The target is thioredoxin: MSVIEIKTKSDFDTLIKKTPFVAVQAHATWCGPCKAISPMFNKHAASLAIENTYAFARFDTDEVPDLAQEFGIRSIPAFFLFENGEKTSNLSGANPPALKKAVESLSEKAKAEGGKISTNEEF

The starting nanobody, numbered sequentially along its chain: QLQLVESGGGLVQAGGSMRLSCAASGSIIGYRMGWHRQAPGKQRELVAAIAGGKLTYDDSVKGRFTISRDNTKNTVYLQMNSLKVEDTAVYYCARVEYAEYRAEYYWGQGTQVTVSS

The two are predicted to dock like this:
Amino acid sequence: MSVIEIKTKSDFDTLIKKTPFVAVQAHATWCGPCKAISPMFNKHAASLAIENTYAFARFDTDEVPDLAQEFGIRSIPAFFLFENGEKTSNLSGANPPALKKAVESLSEKAKAEGGKISTNEEF
Amino acid sequence: QLQLVESGGGLVQAGGSMRLSCAASGSIIGYRMGWHRQAPGKQRELVAAIAGGKLTYDDSVKGRFTISRDNTKNTVYLQMNSLKVEDTAVYYCARVEYAEYRAEYYWGQGTQVTVSS
Repeated sequence: MSVIEIKTKSDFDTLIKKTPFVAVQAHATWCGPCKAISPMFNKHAASLAIENTYAFARFDTDEVPDLAQEFGIRSIPAFFLFENGEKTSNLSGANPPALKKAVESLSEKAKAEGGKISTNEEF
Repeated sequence: QLQLVESGGGLVQAGGSMRLSCAASGSIIGYRMGWHRQAPGKQRELVAAIAGGKLTYDDSVKGRFTISRDNTKNTVYLQMNSLKVEDTAVYYCARVEYAEYRAEYYWGQGTQVTVSS
């Protein structure tokens, strides 16, 4: 699964309404530390995303300033984790071990949710 | 301690011109410098930026505004031409500083630009 590019605040609001777990990167195209960590975020999306359950998204703080203001962005890159539409954690900076731990922890919750929905019960 | 001091704002008639200045207390060489604006009831938004000779402009100001710098005076300028009422805002100078693993914004106090019809 690839990282979803958020172009508007409305796109973001729709995403977190429909998707139980979401990892979000705030970045800008001129930002060196953002460029350094983005491939790792992309790799996590490819390995951890689950259709309709766990999405990975990114937005450019210059292109979506209303979302940047809502998140209170003071530095980039920044990462925000959402569970059922509610922000449950955030990370600042290009910190590969912290990012990995955070997105994998959310992955374990997403897998448990998916397992509850499978064809397990009365049929 | 970095200080960014904007000047040059004021009242101007629509169609007019104005030049803003941002004096930095230290070198601006190697930093991304920019102008952002915040209109009443709106969020602060990027207007123009300059980094390593690269210029960036918001679409709403292209062809009307020009960002430039004088590295010897540690000063960044915003030349604003063909001003519109919609350009009314507080204009903030920003410097992006790279710390370990992140880019951080530092802001001036702002200068008011009011465009009357």

Every structure here, and every gain, loss or tie in binding, is a computational estimate rather than a measurement.

## Round 1: Glu104Tyr

We begin in the binder's CDR3 loop with Glu104Tyr, replacing a glutamate that rests against the target's Ser75. The variant's predicted affinity sinks far below that of the starting sequence, which remains our working design. No reliable bound arrangement emerges, so we can only guess that the ring is too bulky here.

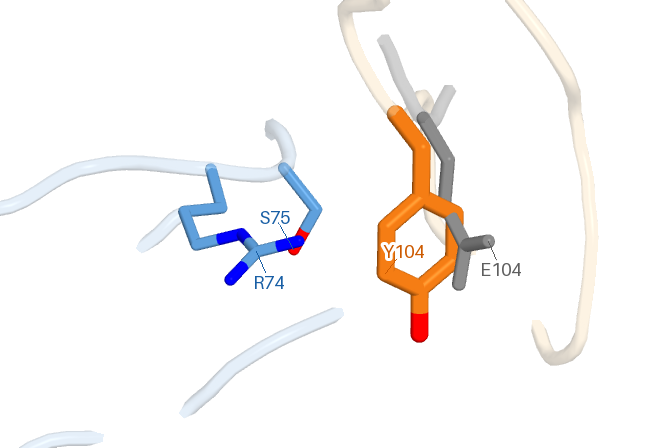
Glu104Tyr beside the target's Arg74 and Ser75, with the old side chain gray, the new one orange and target residues blue. In every panel, a dashed line is a polar contact in that particular model; a bond that most other predictions lack is treated as absent in the text.

## Round 2: Ala103Trp/Tyr105Gln

Now take its neighbours, with Ala103Trp/Tyr105Gln. Both original residues lean on the target's Trp30, and their backbones hydrogen-bond to its Ile76 and Arg74, respectively. The pair is predicted to be highly detrimental to binding, and the nanobody cannot be placed with confidence. Crowding at 103, a missing ring at 105, or both could be responsible.

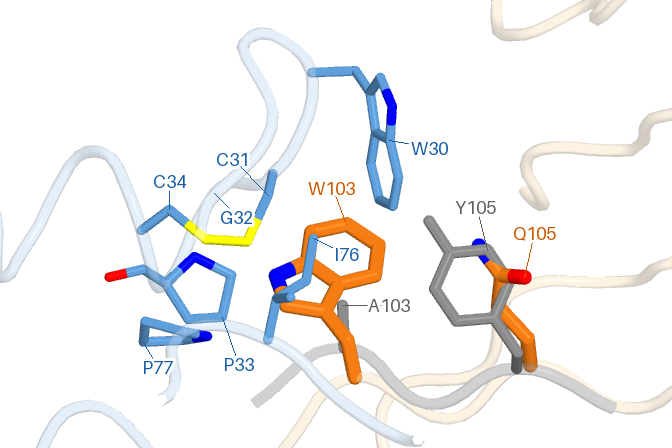
Ala103Trp/Tyr105Gln laid onto the earlier design's pose, near the target's Trp30, Pro33 and Ile76.

## Round 3: Ala99Asn

Ala99Asn changes a CDR3 residue with no lasting target contact. The modelled interaction gains strength, and this becomes the working design. The asparagine only grazes the target's Pro33, but the binder's Tyr98 now packs against target Trp30, while its Tyr101 stops packing against target Ala94. The benefit may come from the loop settling differently.

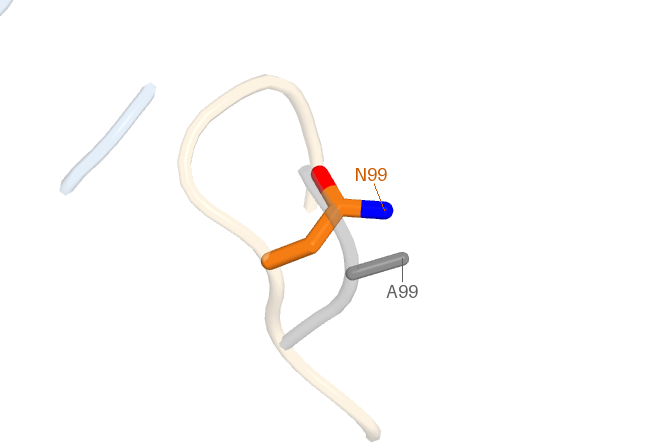
Ala99Asn, with no target residue near enough to draw.

## Round 4: Arg32Lys/Tyr98Phe/Tyr101His

Arg32Lys/Tyr98Phe/Tyr101His reaches into CDR1 as well. The binder's Arg32 and Tyr98 lie against the target's Trp30, and its Tyr101 shares a backbone hydrogen bond with target Ala94. Computed affinity falls far below the working design's. These look like conservative mutations, yet they leave no trustworthy complex, and we cannot single out a culprit.

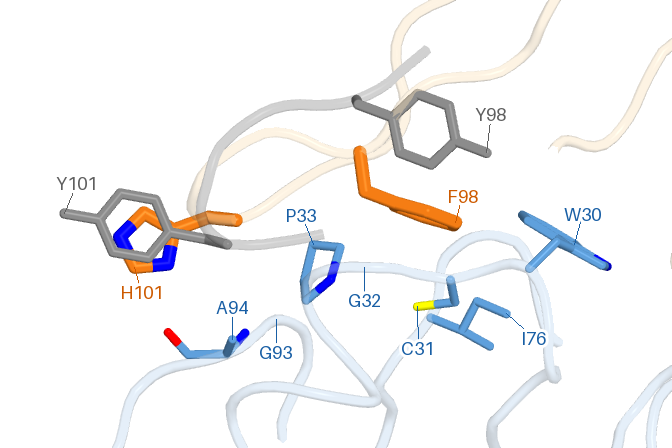
Tyr98Phe and Tyr101His near the target's Trp30, Pro33 and Ala94.

## Round 5: Ala51Glu/Tyr98Ile

Ala51Glu/Tyr98Ile replaces a CDR2 alanine that has no steady contact and a tyrosine that sits on the target's Trp30. Together they are predicted to be strongly beneficial, and both go forward. Glu51 just brushes target Trp30, while Ile98 packs against both that ring and target Pro33. A compact hydrophobic side chain may suit this nonpolar patch, though either mutation could contribute.

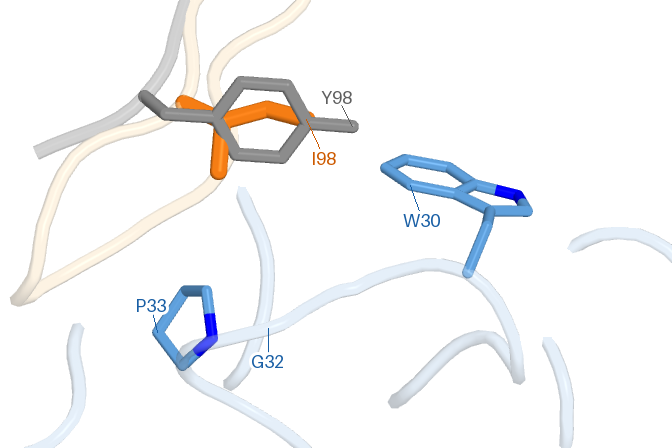
Tyr98Ile with the target's Trp30, Gly32 and Pro33.

## Round 6: Val96Trp/Ala103Tyr

Val96Trp/Ala103Tyr puts aromatic rings in place of two small CDR3 residues touching the target's Trp30. The modelled interaction loses a great deal of strength, so the working design stands. There is no dependable pose to inspect, but the space around the target's tryptophan may be too tight for this much bulk.

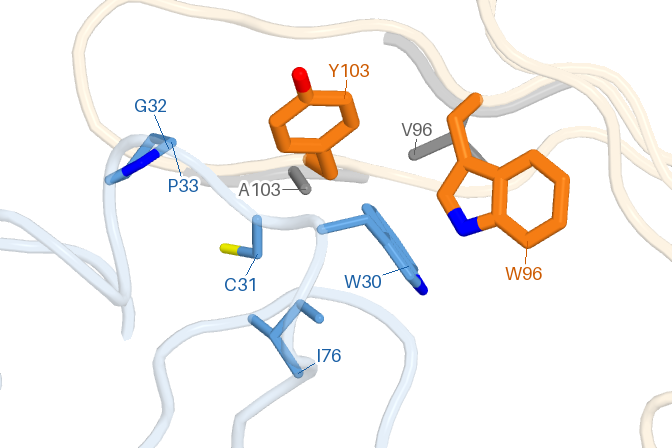
Val96Trp/Ala103Tyr around the target's Trp30, Pro33 and Ile76.

## Round 7: Arg102Tyr

Arg102Tyr replaces a CDR3 arginine that skims the target's Pro33, Ser75, Ile76, Pro77, Ser92 and Gly93. Affinity is expected to drop below the working design's, so arginine stays. Tyrosine also makes only glancing contact and misses both serines. Perhaps a flexible, polar side chain follows this surface better than a rigid ring.

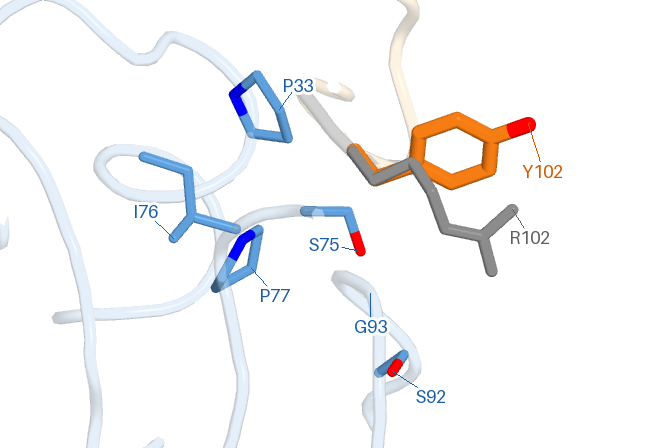
Arg102Tyr among the target's Pro33, Ser75, Ile76, Pro77, Ser92 and Gly93.

## Round 8: Tyr101Phe

Tyr101Phe removes the hydroxyl from the residue whose backbone pairs with the target's Ala94. The mutation is predicted to be neutral for binding, and we keep tyrosine. Phenylalanine makes the same main-chain hydrogen bond, which suggests that the hydroxyl adds little.

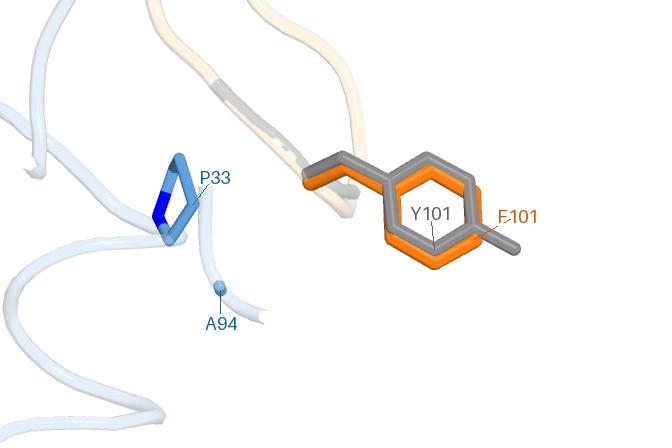
Tyr101Phe beside the target's Pro33 and Ala94.

## Round 9: Tyr105Arg

Tyr105Arg puts a positive charge where tyrosine meets the target's Trp30 and bonds to the backbone of its Arg74. The computed interaction weakens, and the mutation is dropped. Arginine forms a salt bridge with target Asp62 but gives up both earlier contacts. Apparently the charge pair cannot repay that loss.

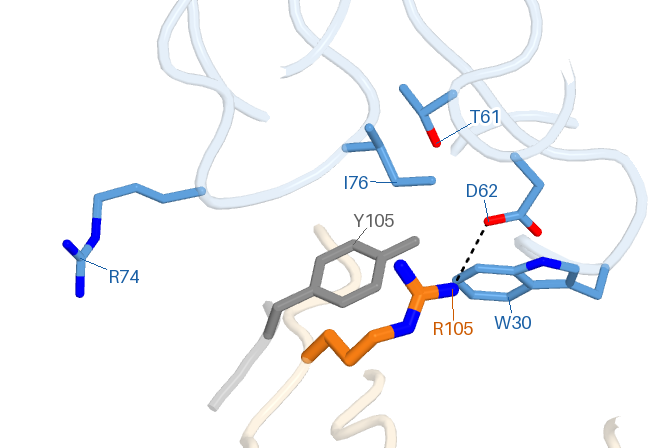
Tyr105Arg with the target's Trp30, Asp62 and Arg74.

## Round 10: Arg32Gln/Glu100Asp

Next comes Arg32Gln/Glu100Asp. The arginine rests on the target's Trp30, and the CDR3 glutamate lightly touches its Pro33 and Ala94. Predicted affinity sinks well below the working design's, with no convincing bound structure. Losing arginine's flat, charged group beside an aromatic ring could be costly, but the shorter acid may matter too.

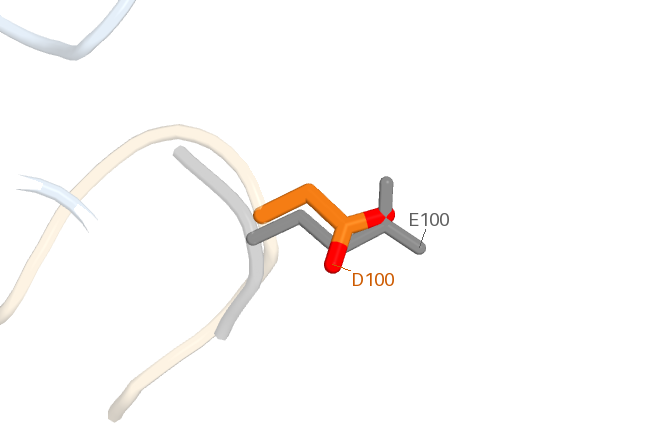
Glu100Asp, with no target residue within drawing distance.

## Round 11: Tyr101Met/Arg102Tyr

Tyr101Met/Arg102Tyr changes the backbone partner of the target's Ala94 and the loosely engaged binder arginine next door. The combination is predicted to hurt binding, and we leave it behind. Met101 keeps the backbone bond, and Tyr102 settles against target Gly93. Since Arg102Tyr was unfavorable alone, it is the likelier cause.

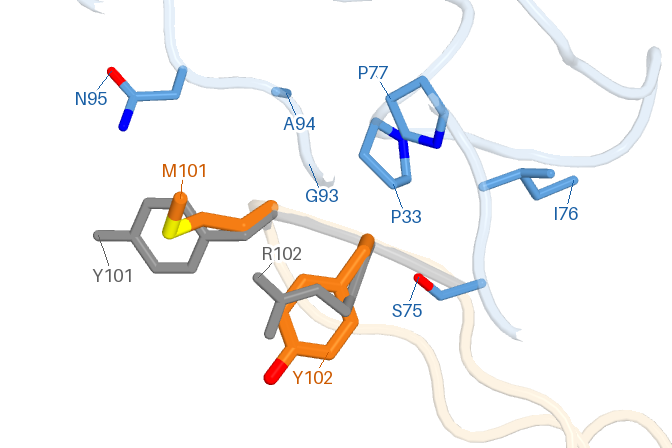
Tyr101Met/Arg102Tyr near the target's Pro33, Gly93 and Ala94.

## Round 12: Ile29Ser/Tyr101Phe/Tyr105Phe

In Ile29Ser/Tyr101Phe/Tyr105Phe, the CDR1 isoleucine has no stable target contact, Tyr101 bonds to target Ala94, and Tyr105 engages target Trp30 and Arg74. The modelled interaction loses strength against the working design. Ser29 stays out of contact, both backbone bonds survive, and Phe105 touches target Trp30 and Ile76, though the binder's framework Gln43 loses its packing against target Pro65. These contacts don't clearly explain the decline.

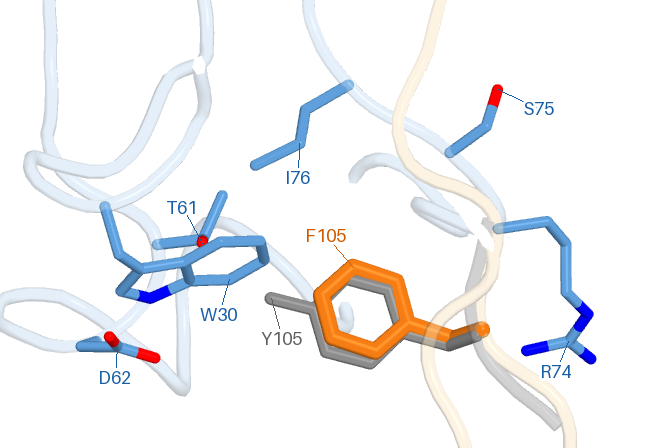
Tyr105Phe with the target's Trp30, Arg74 and Ile76.

## Round 13: Glu97Asp/Ile98Met/Tyr105Trp

Glu97Asp/Ile98Met/Tyr105Trp lies entirely in CDR3. Glu97 has no steady partner, Ile98 covers target Trp30 and Pro33, and Tyr105 meets target Trp30 and Arg74. Predicted affinity rises, and all three mutations join the working design.

Asp97 remains unengaged, but Met98 adds the target's Cys31 to isoleucine's contacts. Trp105 keeps tyrosine's interactions and also packs along target Arg74, Ser75 and Ile76. A flexible methionine and a broader ring plausibly cover more surface, although we cannot divide the credit among the three.

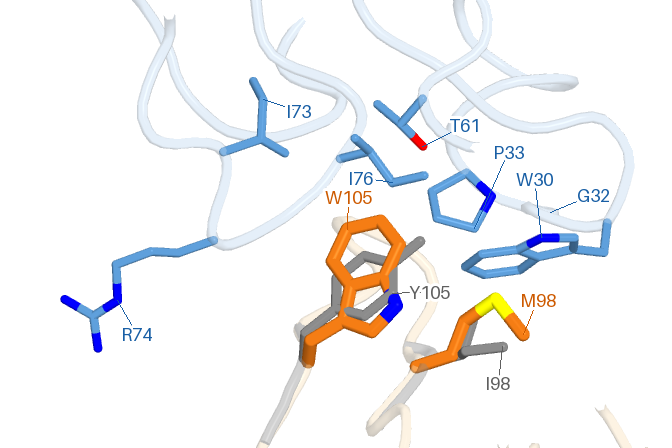
Ile98Met and Tyr105Trp with the target's Trp30, Pro33, Arg74 and Ile76.

## Round 14: Val96Ile/Tyr101Ile

Val96Ile/Tyr101Ile alters the valine against the target's Trp30 and the tyrosine bonded to its Ala94. The predicted effect is neutral, so neither is kept. Both contacts persist, Ile101 adds packing against target Gly93, and the binder's Arg102 gains a hydrogen bond to target Ser92. Notice that extra contacts need not mean a better prediction.

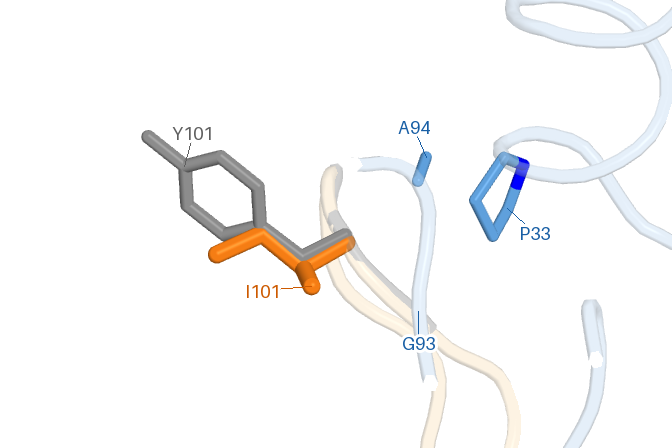
Tyr101Ile beside the target's Pro33, Gly93 and Ala94.

## Round 15: Met98Trp/Arg102Ile

Met98Trp/Arg102Ile replaces the methionine spanning the target's Trp30, Cys31 and Pro33, along with the arginine that skims the nearby surface. The computed interaction is weaker than the working design's. Ile102 packs against target Ser75, Ser92 and Gly93, but Trp98 retains only target Trp30, and the binder's Ala103 loses its packing there. The larger ring may be disturbing a close fit.

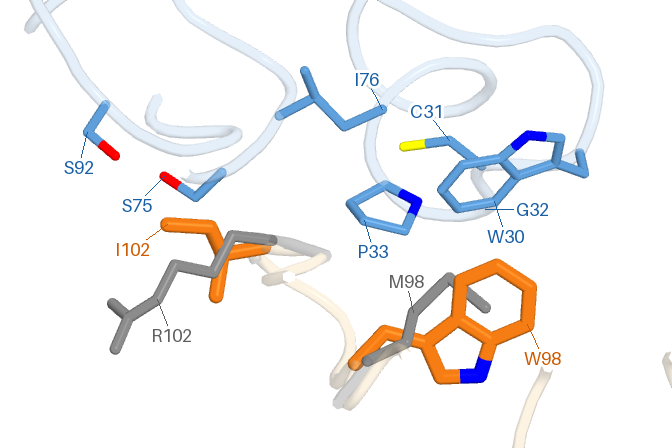
Met98Trp/Arg102Ile with the target's Trp30, Pro33, Ser75 and Ser92.

## Round 16: Arg102Lys/Ala103Val

Arg102Lys/Ala103Val swaps that same arginine and enlarges the alanine that touches the target's Trp30 and bonds to its Ile76. This is predicted to be severely detrimental, and neither mutation stays. Lysine keeps arginine's light contacts, while valine adds packing against target Cys31, Pro33 and Ile76. However, the binder's Met98 loses target Trp30 and Cys31, and its Gln43 loses target Gln69. Valine may be taking space that methionine needs.

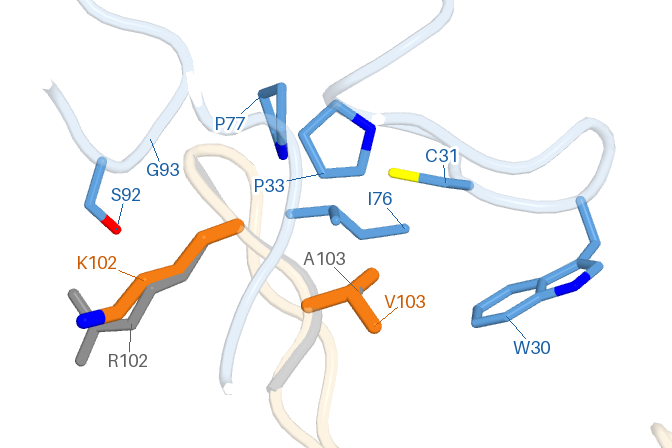
Arg102Lys/Ala103Val among the target's Trp30, Cys31, Pro33 and Ile76.

## Round 17: Arg32Met/Asn99Leu/Tyr101His

Arg32Met/Asn99Leu/Tyr101His changes residues that, in order, rest on the target's Trp30, graze its Pro33 and bond to its Ala94. Expected affinity drops far below the working design's, and no credible pose remains. The loss of the binder's Arg32 is again a suspect, but it is never tested alone.

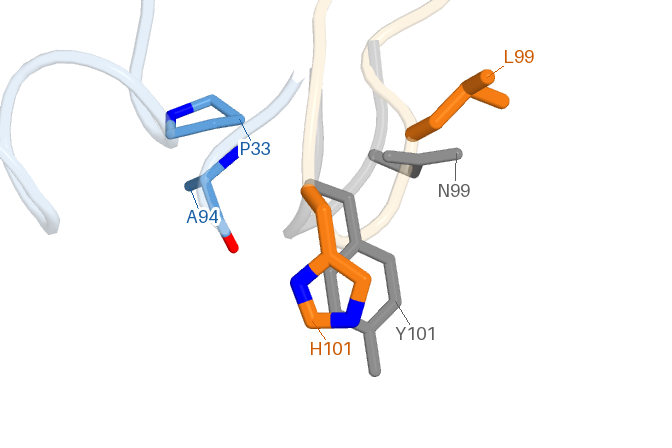
Asn99Leu and Tyr101His near the target's Pro33 and Ala94.

## What the predictions favor

The best design comes from round 13 and is predicted to bind far better than the start. It carries Ala51Glu/Glu97Asp/Tyr98Met/Ala99Asn/Tyr105Trp.

Its sequence is: QLQLVESGGGLVQAGGSMRLSCAASGSIIGYRMGWHRQAPGKQRELVAAIEGGKLTYDDSVKGRFTISRDNTKNTVYLQMNSLKVEDTAVYYCARVDMNEYRAEWYWGQGTQVTVSS

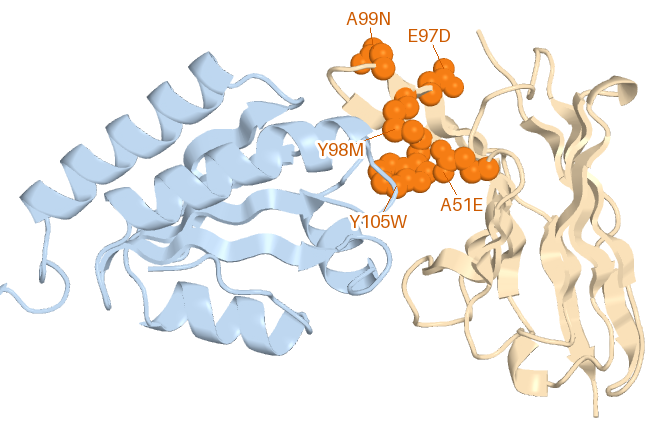
The final complex, with the target pale blue, the binder pale orange and side chains that differ from the start as orange spheres.

So what does thioredoxin want? The predictions favor surrounding its Trp30 with binder positions 32, 96, 98, 103 and 105, while the backbones of 101, 103 and 105 hydrogen-bond to target Ala94, Ile76 and Arg74. The framework's Gln43, Glu45 and Leu46 add a second patch across target Asp62, Pro65, Asp66 and Gln69.

On the binder, that means a medium hydrophobic side chain at 98, methionine or isoleucine, and a broad aromatic at 105, tryptophan in the best design. It means valine or perhaps isoleucine at 96, and a tiny alanine at 103. Position 101 is more forgiving, probably because it works through its backbone. The predictions also favor keeping Glu104 and the arginines at 32 and 102.

They argue against trading the ring at 105 for a salt bridge, and especially against enlarging 103: every variant that does so fares far worse, though each carries a second mutation.